The target is a Microcin J25-processing protein McjB C-terminal domain-containing protein from Bradyrhizobium, and the sequence shown may be only one domain of it: MSMGIETIHYYANVFQHLRNLRFRRPRCLEDSVGGYLFLYPYIASLELLVGVKQPPFRAHAWLQSGDLILNDAKRAVEDYSVILRFEK

The starting binder is a nanobody, and residues in both chains are numbered sequentially rather than by an antibody scheme: QVQLVESGGGLVQAGGSLRLSCAASGYISGIKPMGWFRQAPGKEREGVAAMTLSTGNTLYADSVKGRFTISRDKGKNTVYLQMDSLKPEDTATYYCAAEPRGRDGSLKTQWGQGTQVTVSS

The predicted pose of the binder on its target:
């Protein structure tokens, strides 16, 4: 079952409260959520991903369509293990 | 908040071209997308083209691929939509949109007022 826009808004709010996670860049999660909601009408295959890596612990969020990383370089995400995936 | 001003719309014959501009004032994060939507009378608003400003990646609706090109002025918060090989089906109000990050963490899409494109047969 695909997640609706309201569900993405709910999880975006939850993740905003988890900003204490050591993210790769400030606001990468909220930027990716915003981009997801903005790009949603344009792309049949759109994913919002959250990944982690260690050591040291870091979290990162990004947007993907197929193999194309939309808002980051491929090398910036390739070391992360995906823990959350939101897809259209 | 960002303010978006569209220009470049008009009346054109089928097969013709138009270039739309969208100037953004105010703060826009370079990693947030900007793009174009359109709405014809009696239809839902649909996405046309988008660009992620930081990476330069572009995305197009299938109905406009090969005919429309989104671009930007580096160093300015202006995006363009070059529309070639226009068809009557492209007739719509075209809206510029941006996903600015508000200072309060808001994820609200910002919309321009729209510019009319009319393609006559």
């Amino acid at each position: 079952m695909s997640m609706g826009i309201e569900t993405i808004h709910y999880y975006a709010n939850v993740f905003q409260h988890l900003r204490n996670l050591r993210f790769r860049r400030p606001r990468c999660l909220e930027d990716s959520v915003g981009g997801y909601l903005f790009l949603y009408p344009y792309i049949a295959s759109l994913e919002l991903l959250v990944g982690v890596k260690q050591p040291p612990f870091r979290a990162h969020a990004w947007l993907q369509s197929g193999d194309l990383i939309l808002n980051d370089a491929k090398r910036a995400v390739e070391d992360y293990s995906v823990i959350l995936r939101f897809e259209k | 908040q960002v303010q978006l001003v569209e220009s470049g719309g008009g009346l054109v014959q089928a097969g013709g071209s138009l270039r739309l501009s969208c100037a953004a004032s105010g703060y826009i994060s370079g990693i947030k997308p900007m793009g174009w939507f359109r709405q014809a009378p009696g239809k839902e608003r649909e996405g046309v083209a988008a660009m992620t400003l930081s990476t330069g990646n572009t995305l197009y609706a299938d109905s406009v691929k090969g005919r429309f090109t989104i671009s930007r002025d580096k160093g300015k918060n202006t995006v363009y939509l070059q529309m070639d090989s226009l068809k009557p089906e492209d007739t719509a109000t075209y809206y510029c949109a941006a996903e600015p990050r508000g200072r309060d963490g808001s994820l609200k899409t910002q919309w321009g007022q729209g510019t009319q494109v009319t393609v006559s047969s």

Every structure and every binding outcome below comes from computation on modelled complexes; none has been measured.

## T52V/G105N

The starting design is the first incumbent, the design each new mutant must beat. This mutant changes binder Thr52, in CDR2, to Val and binder Gly105, in CDR3, to Asn. The incumbent's modelled pose is too uncertain to say what either old residue touches.

The pair is predicted to be beneficial, and the mutant becomes the incumbent. Val52 now rests against target Leu70 and Asn71, in a loop, while Asn105 hydrogen-bonds to target Arg27. Greasy Val probably suits Leu70, and polar Asn can pair with a charged Arg, but the two swaps are not separated.

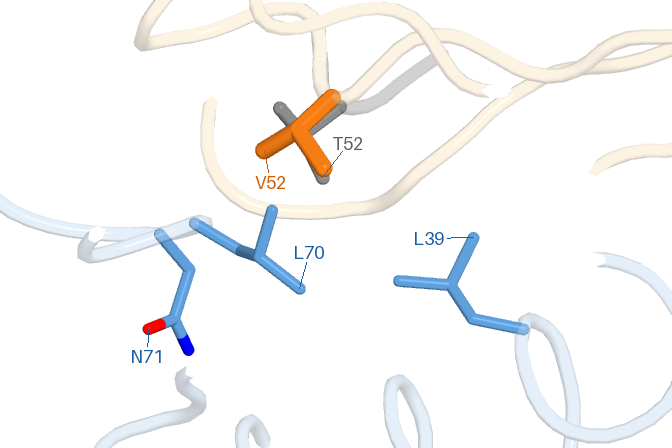
Close-up of T52V, with the old side chain in gray, the new one in orange and target residues Leu39, Leu70 and Asn71 in blue. In every panel, a dashed line is a polar contact in that particular model; the text follows the consensus of the predictions, so the two can differ.

## M34S/A50V

Binder Met34, in CDR1, has only slight contact with target Phe38, on a helix. Binder Ala50, in CDR2, sits against target Tyr42, in a loop. The mutant makes the first Ser and the second Val.

Predicted binding is reduced, so the incumbent stays. The model no longer places the mutant reliably, leaving no new contacts to read. Ser is smaller and more polar than Met, perhaps a poorer neighbor for Phe38, though the bulkier Val50 could equally be at fault.

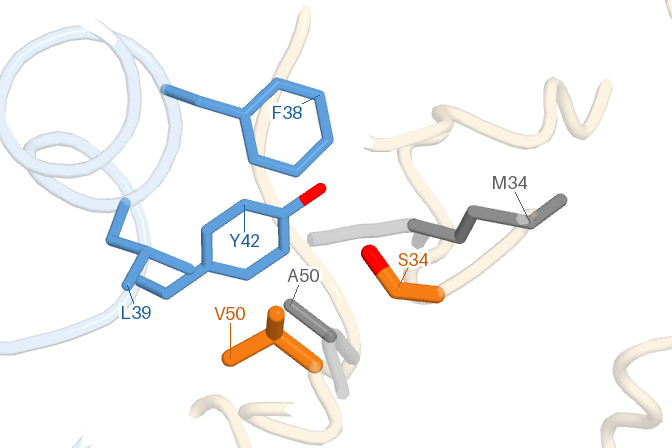
M34S and A50V laid onto the earlier design's pose, with target residues Phe38, Leu39 and Tyr42.

## K32N/A50T

Binder Lys32, in CDR1, forms a salt bridge with target Asp31, on a helix. Ala50 is again the partner, still against target Tyr42. The swaps are Lys to Asn and Ala to Thr.

This is a poorer predicted binder, and the incumbent holds. No trustworthy pose emerges for the mutant. Asn carries no charge, so it cannot replace the salt bridge to Asp31; that is a likely part of the loss, but A50T came along and may share the blame.

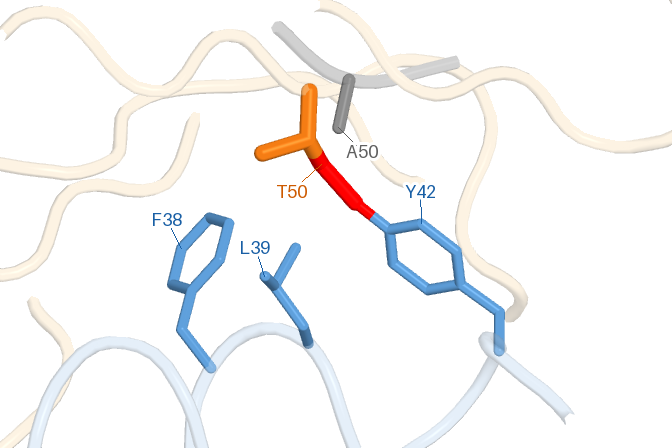
Close-up of A50T, with target residues Phe38, Leu39 and Tyr42.

## L59Y/E99S

Binder Leu59, in CDR2, nestles against target Leu39 and Ile43. Binder Glu99, in CDR3, lies against target Gly34 and Phe38. The mutant puts Tyr at 59 and Ser at 99.

The mutant scores below the incumbent, which is kept. Its placement is too uncertain to show what the new residues do. Tyr is larger than Leu and has a polar hydroxyl, so it may fit less well beside two greasy residues. The effect of E99S cannot be separated from it.

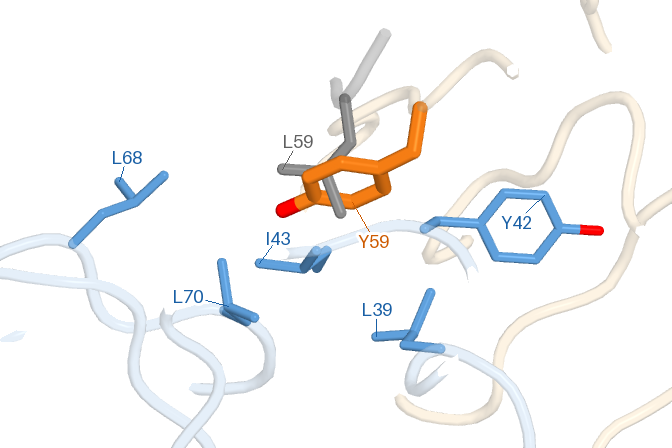
Close-up of L59Y, with target residues Leu39, Tyr42, Ile43, Leu68 and Leu70.

## T55S/R101Q

Binder Thr55, in CDR2, uses its side chain to hydrogen-bond to the backbone of target Leu70, and also touches target Asn71 and Asp72. Binder Arg101, in CDR3, lies near target Arg27, a residue of the same charge. The swaps are Thr to Ser and Arg to Gln.

Together they are predicted to be neutral, and the incumbent is retained. Ser55 keeps the hydrogen bond but loses the contacts with Asn71 and Asp72. Gln101 has no lasting contact. Elsewhere, binder Val52 reaches target Leu39 and binder Pro100 reaches target Phe38. Ser retains Thr's hydroxyl, which probably explains the surviving bond.

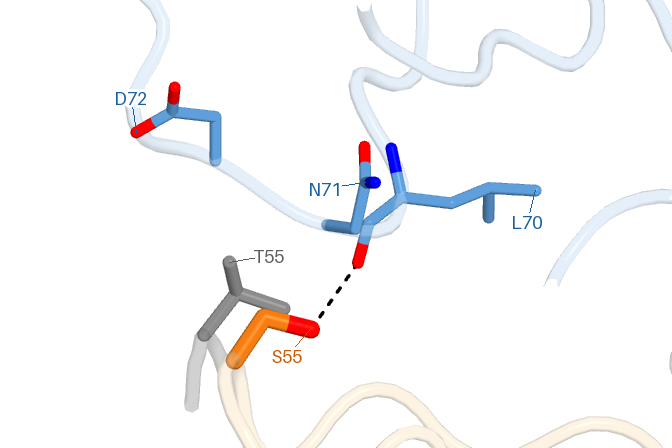
Close-up of T55S, with target residues Leu70, Asn71 and Asp72.

## M34E/E99D

Binder Met34 grazes target Phe38, and binder Glu99 lies against target Gly34 and Phe38. Here Met34 becomes Glu, adding a negative charge, while Glu99 becomes Asp, a shorter acid.

The modelled interaction gets weaker, and the incumbent remains. The mutant's pose cannot be relied on for contacts. A charge near aromatic Phe38 is a plausible problem, but the pairing leaves the cause open.

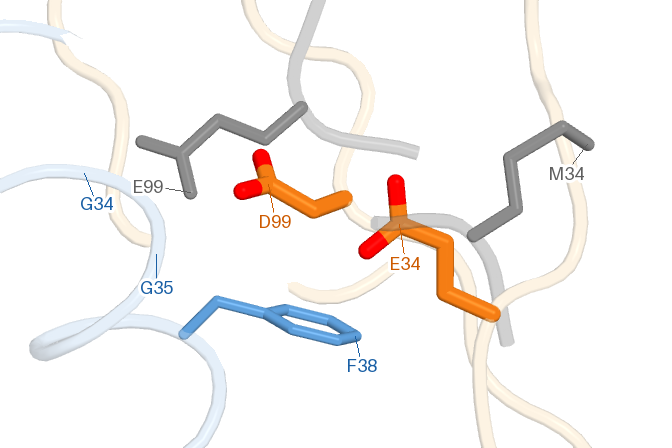
Close-up of M34E and E99D, with target residues Gly34, Gly35 and Phe38.

## M34I/E99W

The same two binder positions change again, from the same starting contacts: Met34 with its light touch on target Phe38, Glu99 against target Gly34 and Phe38. This time Met becomes Ile, still greasy, and Glu becomes Trp, large and aromatic.

The mutant is predicted to be deleterious, so the incumbent is unchanged. Again the model is unsure how the complex fits together. Trp is much bulkier than Glu and might crowd this spot, but no contact pattern is available to test that idea.

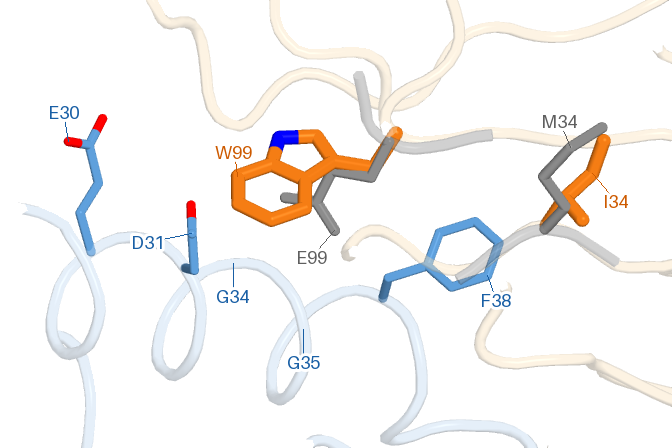
Close-up of M34I and E99W, with target residues Glu30, Asp31, Gly34, Gly35 and Phe38.

## M34W/A98M

Binder Met34 and binder Ala98, in CDR3, both make only marginal contact with target Phe38. The mutant enlarges both, to Trp and Met.

Predicted binding falls, and the incumbent carries on. No dependable arrangement is found. Both new side chains are greasy but bigger, so crowding near Phe38 is a reasonable suspicion; which swap matters more is unknown.

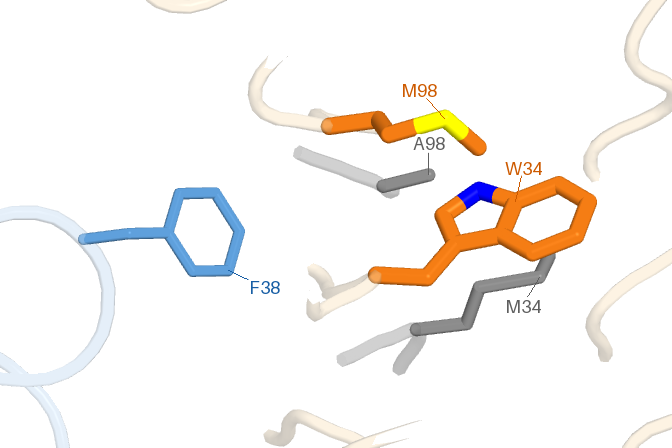
Close-up of M34W and A98M, with target residue Phe38.

## P33M/G35L

Binder Pro33, in CDR1, sits against target Gly35, Phe38 and Leu39, all on a helix. Binder Gly35, nearby in CDR1, lightly meets target Phe38 and Tyr42. The swaps introduce Met at 33 and Leu at 35.

The mutant scores far below the incumbent, which stays in place. Its modelled pose is not trustworthy. Leu adds a side chain where Gly has none, so a clash with the neighboring aromatic residues is possible, but P33M may also contribute to this large predicted loss.

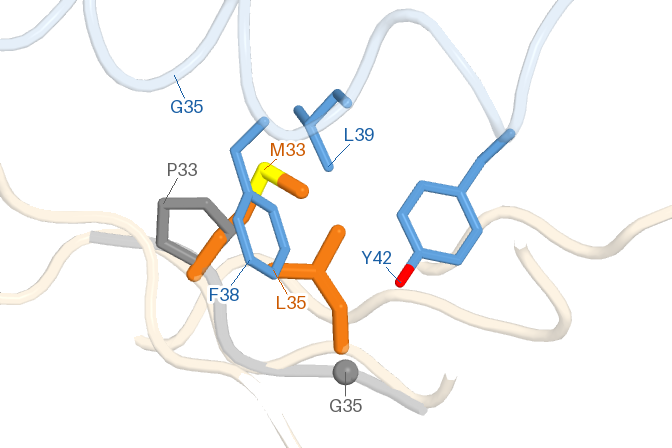
P33M and G35L laid onto the earlier design's pose, with target residues Gly35, Phe38, Leu39 and Tyr42.

## E99G/L107Y

Binder Glu99 lies against target Gly34 and Phe38. Binder Leu107, also in CDR3, rests on target Gly34 and Leu37. Glu99 becomes Gly, losing its side chain, and Leu107 becomes Tyr.

This is a better predicted binder and the new incumbent. Gly99 keeps only a faint contact with Phe38, whereas Tyr107 holds Gly34 and Leu37 and adds target Val33. Binder Leu59 also gains target Tyr42, and binder Pro100 gains target Gly34. The larger aromatic ring at 107 probably offers more contact surface, though the benefit belongs to the pair.

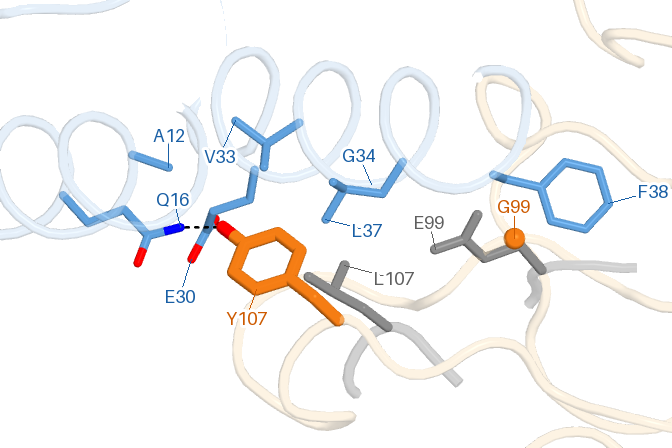
Close-up of E99G and L107Y, with target residues Ala12, Gln16, Glu30, Val33, Gly34, Leu37 and Phe38.

## G99Q/R103M

Binder Gly99 now grazes target Phe38. Binder Arg103, in CDR3, touches target Glu30 and forms a salt bridge with it. The mutant has Gln at 99 and Met at 103.

Predicted binding is unchanged, and the incumbent is kept. Gln99 contacts target Gly34 and Phe38, but Met103 has no stable partner and binder Pro100 loses Gly34. Uncharged Met cannot form the salt bridge; the gain at 99 may offset that loss.

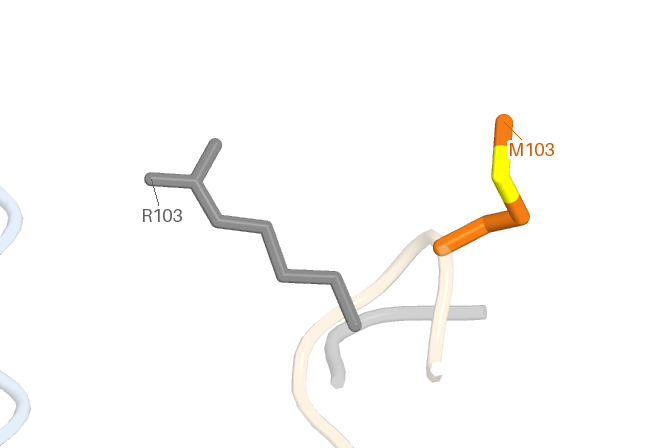
Close-up of R103M, with the old binder laid onto the new pose.

## P33I/A50P

Binder Pro33 covers target Gly35, Phe38 and Leu39; binder Ala50 sits against target Tyr42. The swaps are Pro to Ile and Ala to Pro.

The mutant scores above the incumbent and replaces it. Ile33 keeps all three contacts, while Pro50 moves to target Leu39. Binder Arg45 gains Tyr42, Leu59 trades Leu39 for Leu70, and Pro100 gains Gly35. There are costs: Trp36 loses a backbone hydrogen bond to Tyr42, and Thr55 loses its packing against Leu70. Greasy Ile33 plausibly suits Phe38 and Leu39, but the gain cannot be assigned to one swap.

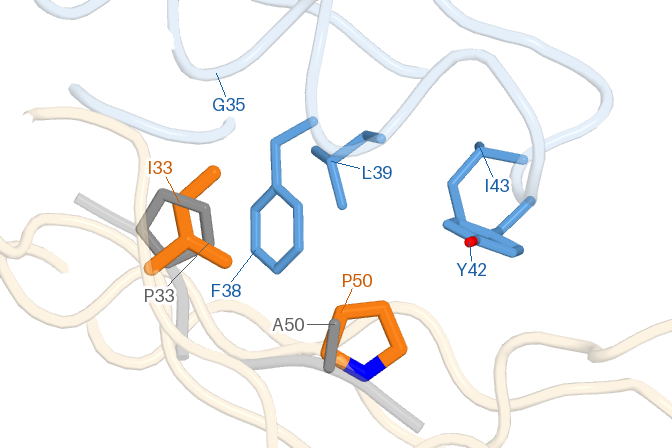
Close-up of P33I and A50P, with target residues Gly35, Phe38, Leu39, Tyr42 and Ile43.

## D104S/T109S

Binder Asp104, in CDR3, has no lasting target contact. Binder Thr109, also in CDR3, sits against target Phe38. Both become Ser.

The pair is predicted to improve binding, giving a new incumbent. The backbone of Ser104 now hydrogen-bonds to target Glu30, and Ser109 keeps Phe38. Binder Phe37 gains Leu39, and Leu59 gains Ser65. Removing Asp's negative charge probably makes it easier to approach acidic Glu30, though T109S may also play a part.

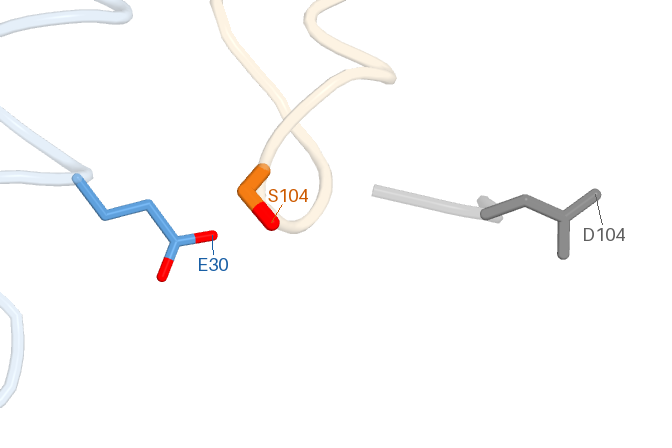
Close-up of D104S, with the old binder laid onto the new pose and target residue Glu30.

## L59N/R103L

Binder Leu59 now touches target Ile43, Ser65 and Leu70. Binder Arg103 lies near target Arg27, like charge facing like. The mutant replaces them with Asn and Leu.

It is a far poorer predicted binder, and the incumbent survives. The model gives no reliable placement. Polar Asn is a weak match for Ile43 and Leu70, a likely contributor, but R103L is not ruled out.

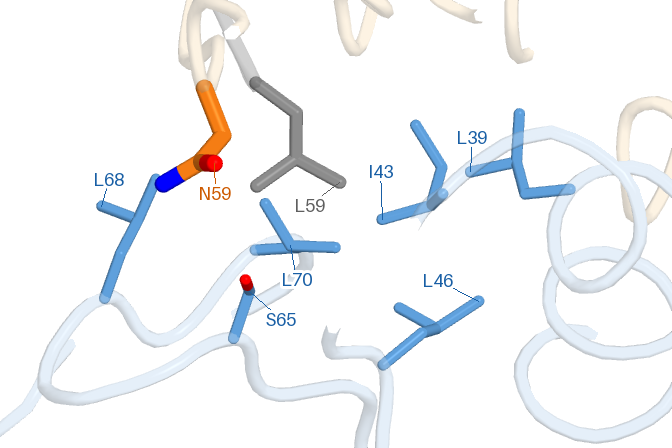
L59N laid onto the earlier design's pose, with target residues Leu39, Ile43, Leu46, Ser65, Leu68 and Leu70.

## I28T/S106T

Neither binder Ile28, in CDR1, nor binder Ser106, in CDR3, has a lasting target contact. Both become Thr.

The modelled interaction is about as strong as before, so the incumbent stays. Neither Thr finds a partner. Binder Thr55 gains target Asp72, while Ile33 loses Gly35 and Pro100 loses Phe38. Positions away from the target would be expected to matter little.

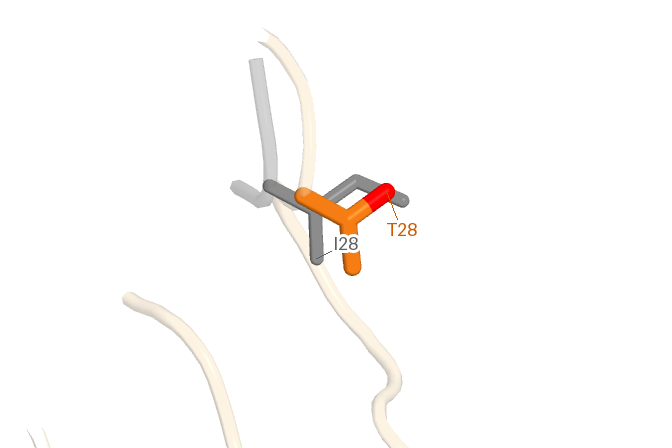
Close-up of I28T.

## K32R/S106T

Binder Lys32 contacts target Asp31 and forms a salt bridge with it; binder Ser106 still has no steady partner. The swaps are Lys to Arg and Ser to Thr.

The result is predicted to be neutral, and the incumbent is not displaced. Arg32 preserves the salt bridge but also lies near target Arg27, while Thr106 remains unattached. Keeping the positive charge probably preserves the main interaction.

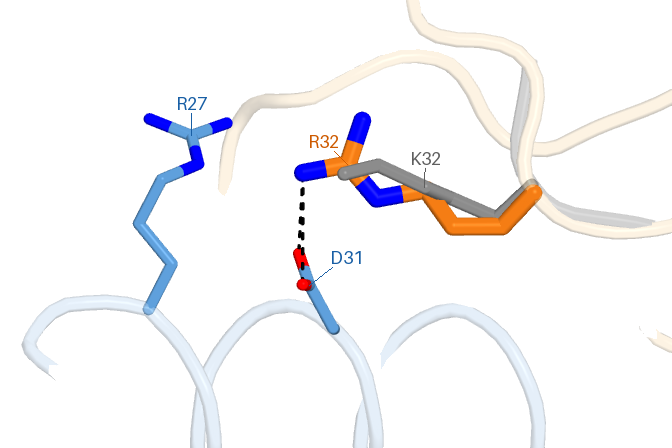
Close-up of K32R, with target residues Arg27 and Asp31.

## The final design

The best design overall is the D104S/T109S mutant, carrying every swap accepted before it. It is predicted to bind far better than the start, with moderate confidence in its interface: QVQLVESGGGLVQAGGSLRLSCAASGYISGIKIMGWFRQAPGKEREGVAPMVLSTGNTLYADSVKGRFTISRDKGKNTVYLQMDSLKPEDTATYYCAAGPRGRSNSYKSQWGQGTQVTVSS

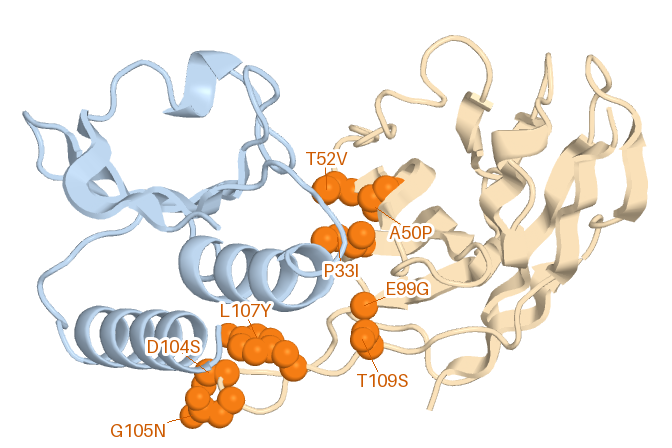
The whole final complex, with the target in pale blue, the binder in pale orange and the side chains that differ from the start as orange spheres.

## What this target wants from a binder

The predictions favor a greasy surface over target Phe38, Leu39, Tyr42, Ile43 and Leu70, edged with a few well-placed polar contacts.

In CDR1, keep a positive charge at 32 to meet Asp31: Arg holds its own, while the mutant with Asn does worse. Ile at 33 is favored alongside Pro50. Leave Met34 alone; Ser, Glu, Ile and Trp all appear in weaker predicted mutants, though never by themselves. Gly35 is best left small, on the evidence of one paired trial.

In CDR2, Val52 and Leu59 supply greasy contacts. Tyr and Asn at 59 both accompany losses. Pro at 50 appears in a gain, Val and Thr in losses. A hydroxyl at 55 reaches the backbone of Leu70, and Ser serves about as well as Thr.

In CDR3, an aromatic Tyr at 107 is favored against Val33, Gly34 and Leu37, and in the final model its side chain also hydrogen-bonds to the backbone of Glu30. Position 99 does not need an acid: Gly and Gln are tolerated, while Ser, Asp and Trp appear only in losing pairs. Avoid a negative charge at 104, near Glu30. Arg103 seems replaceable by Met, but its swap to Leu came with a large loss beside L59N.

Most swaps came in pairs, so these preferences are leads to test one at a time.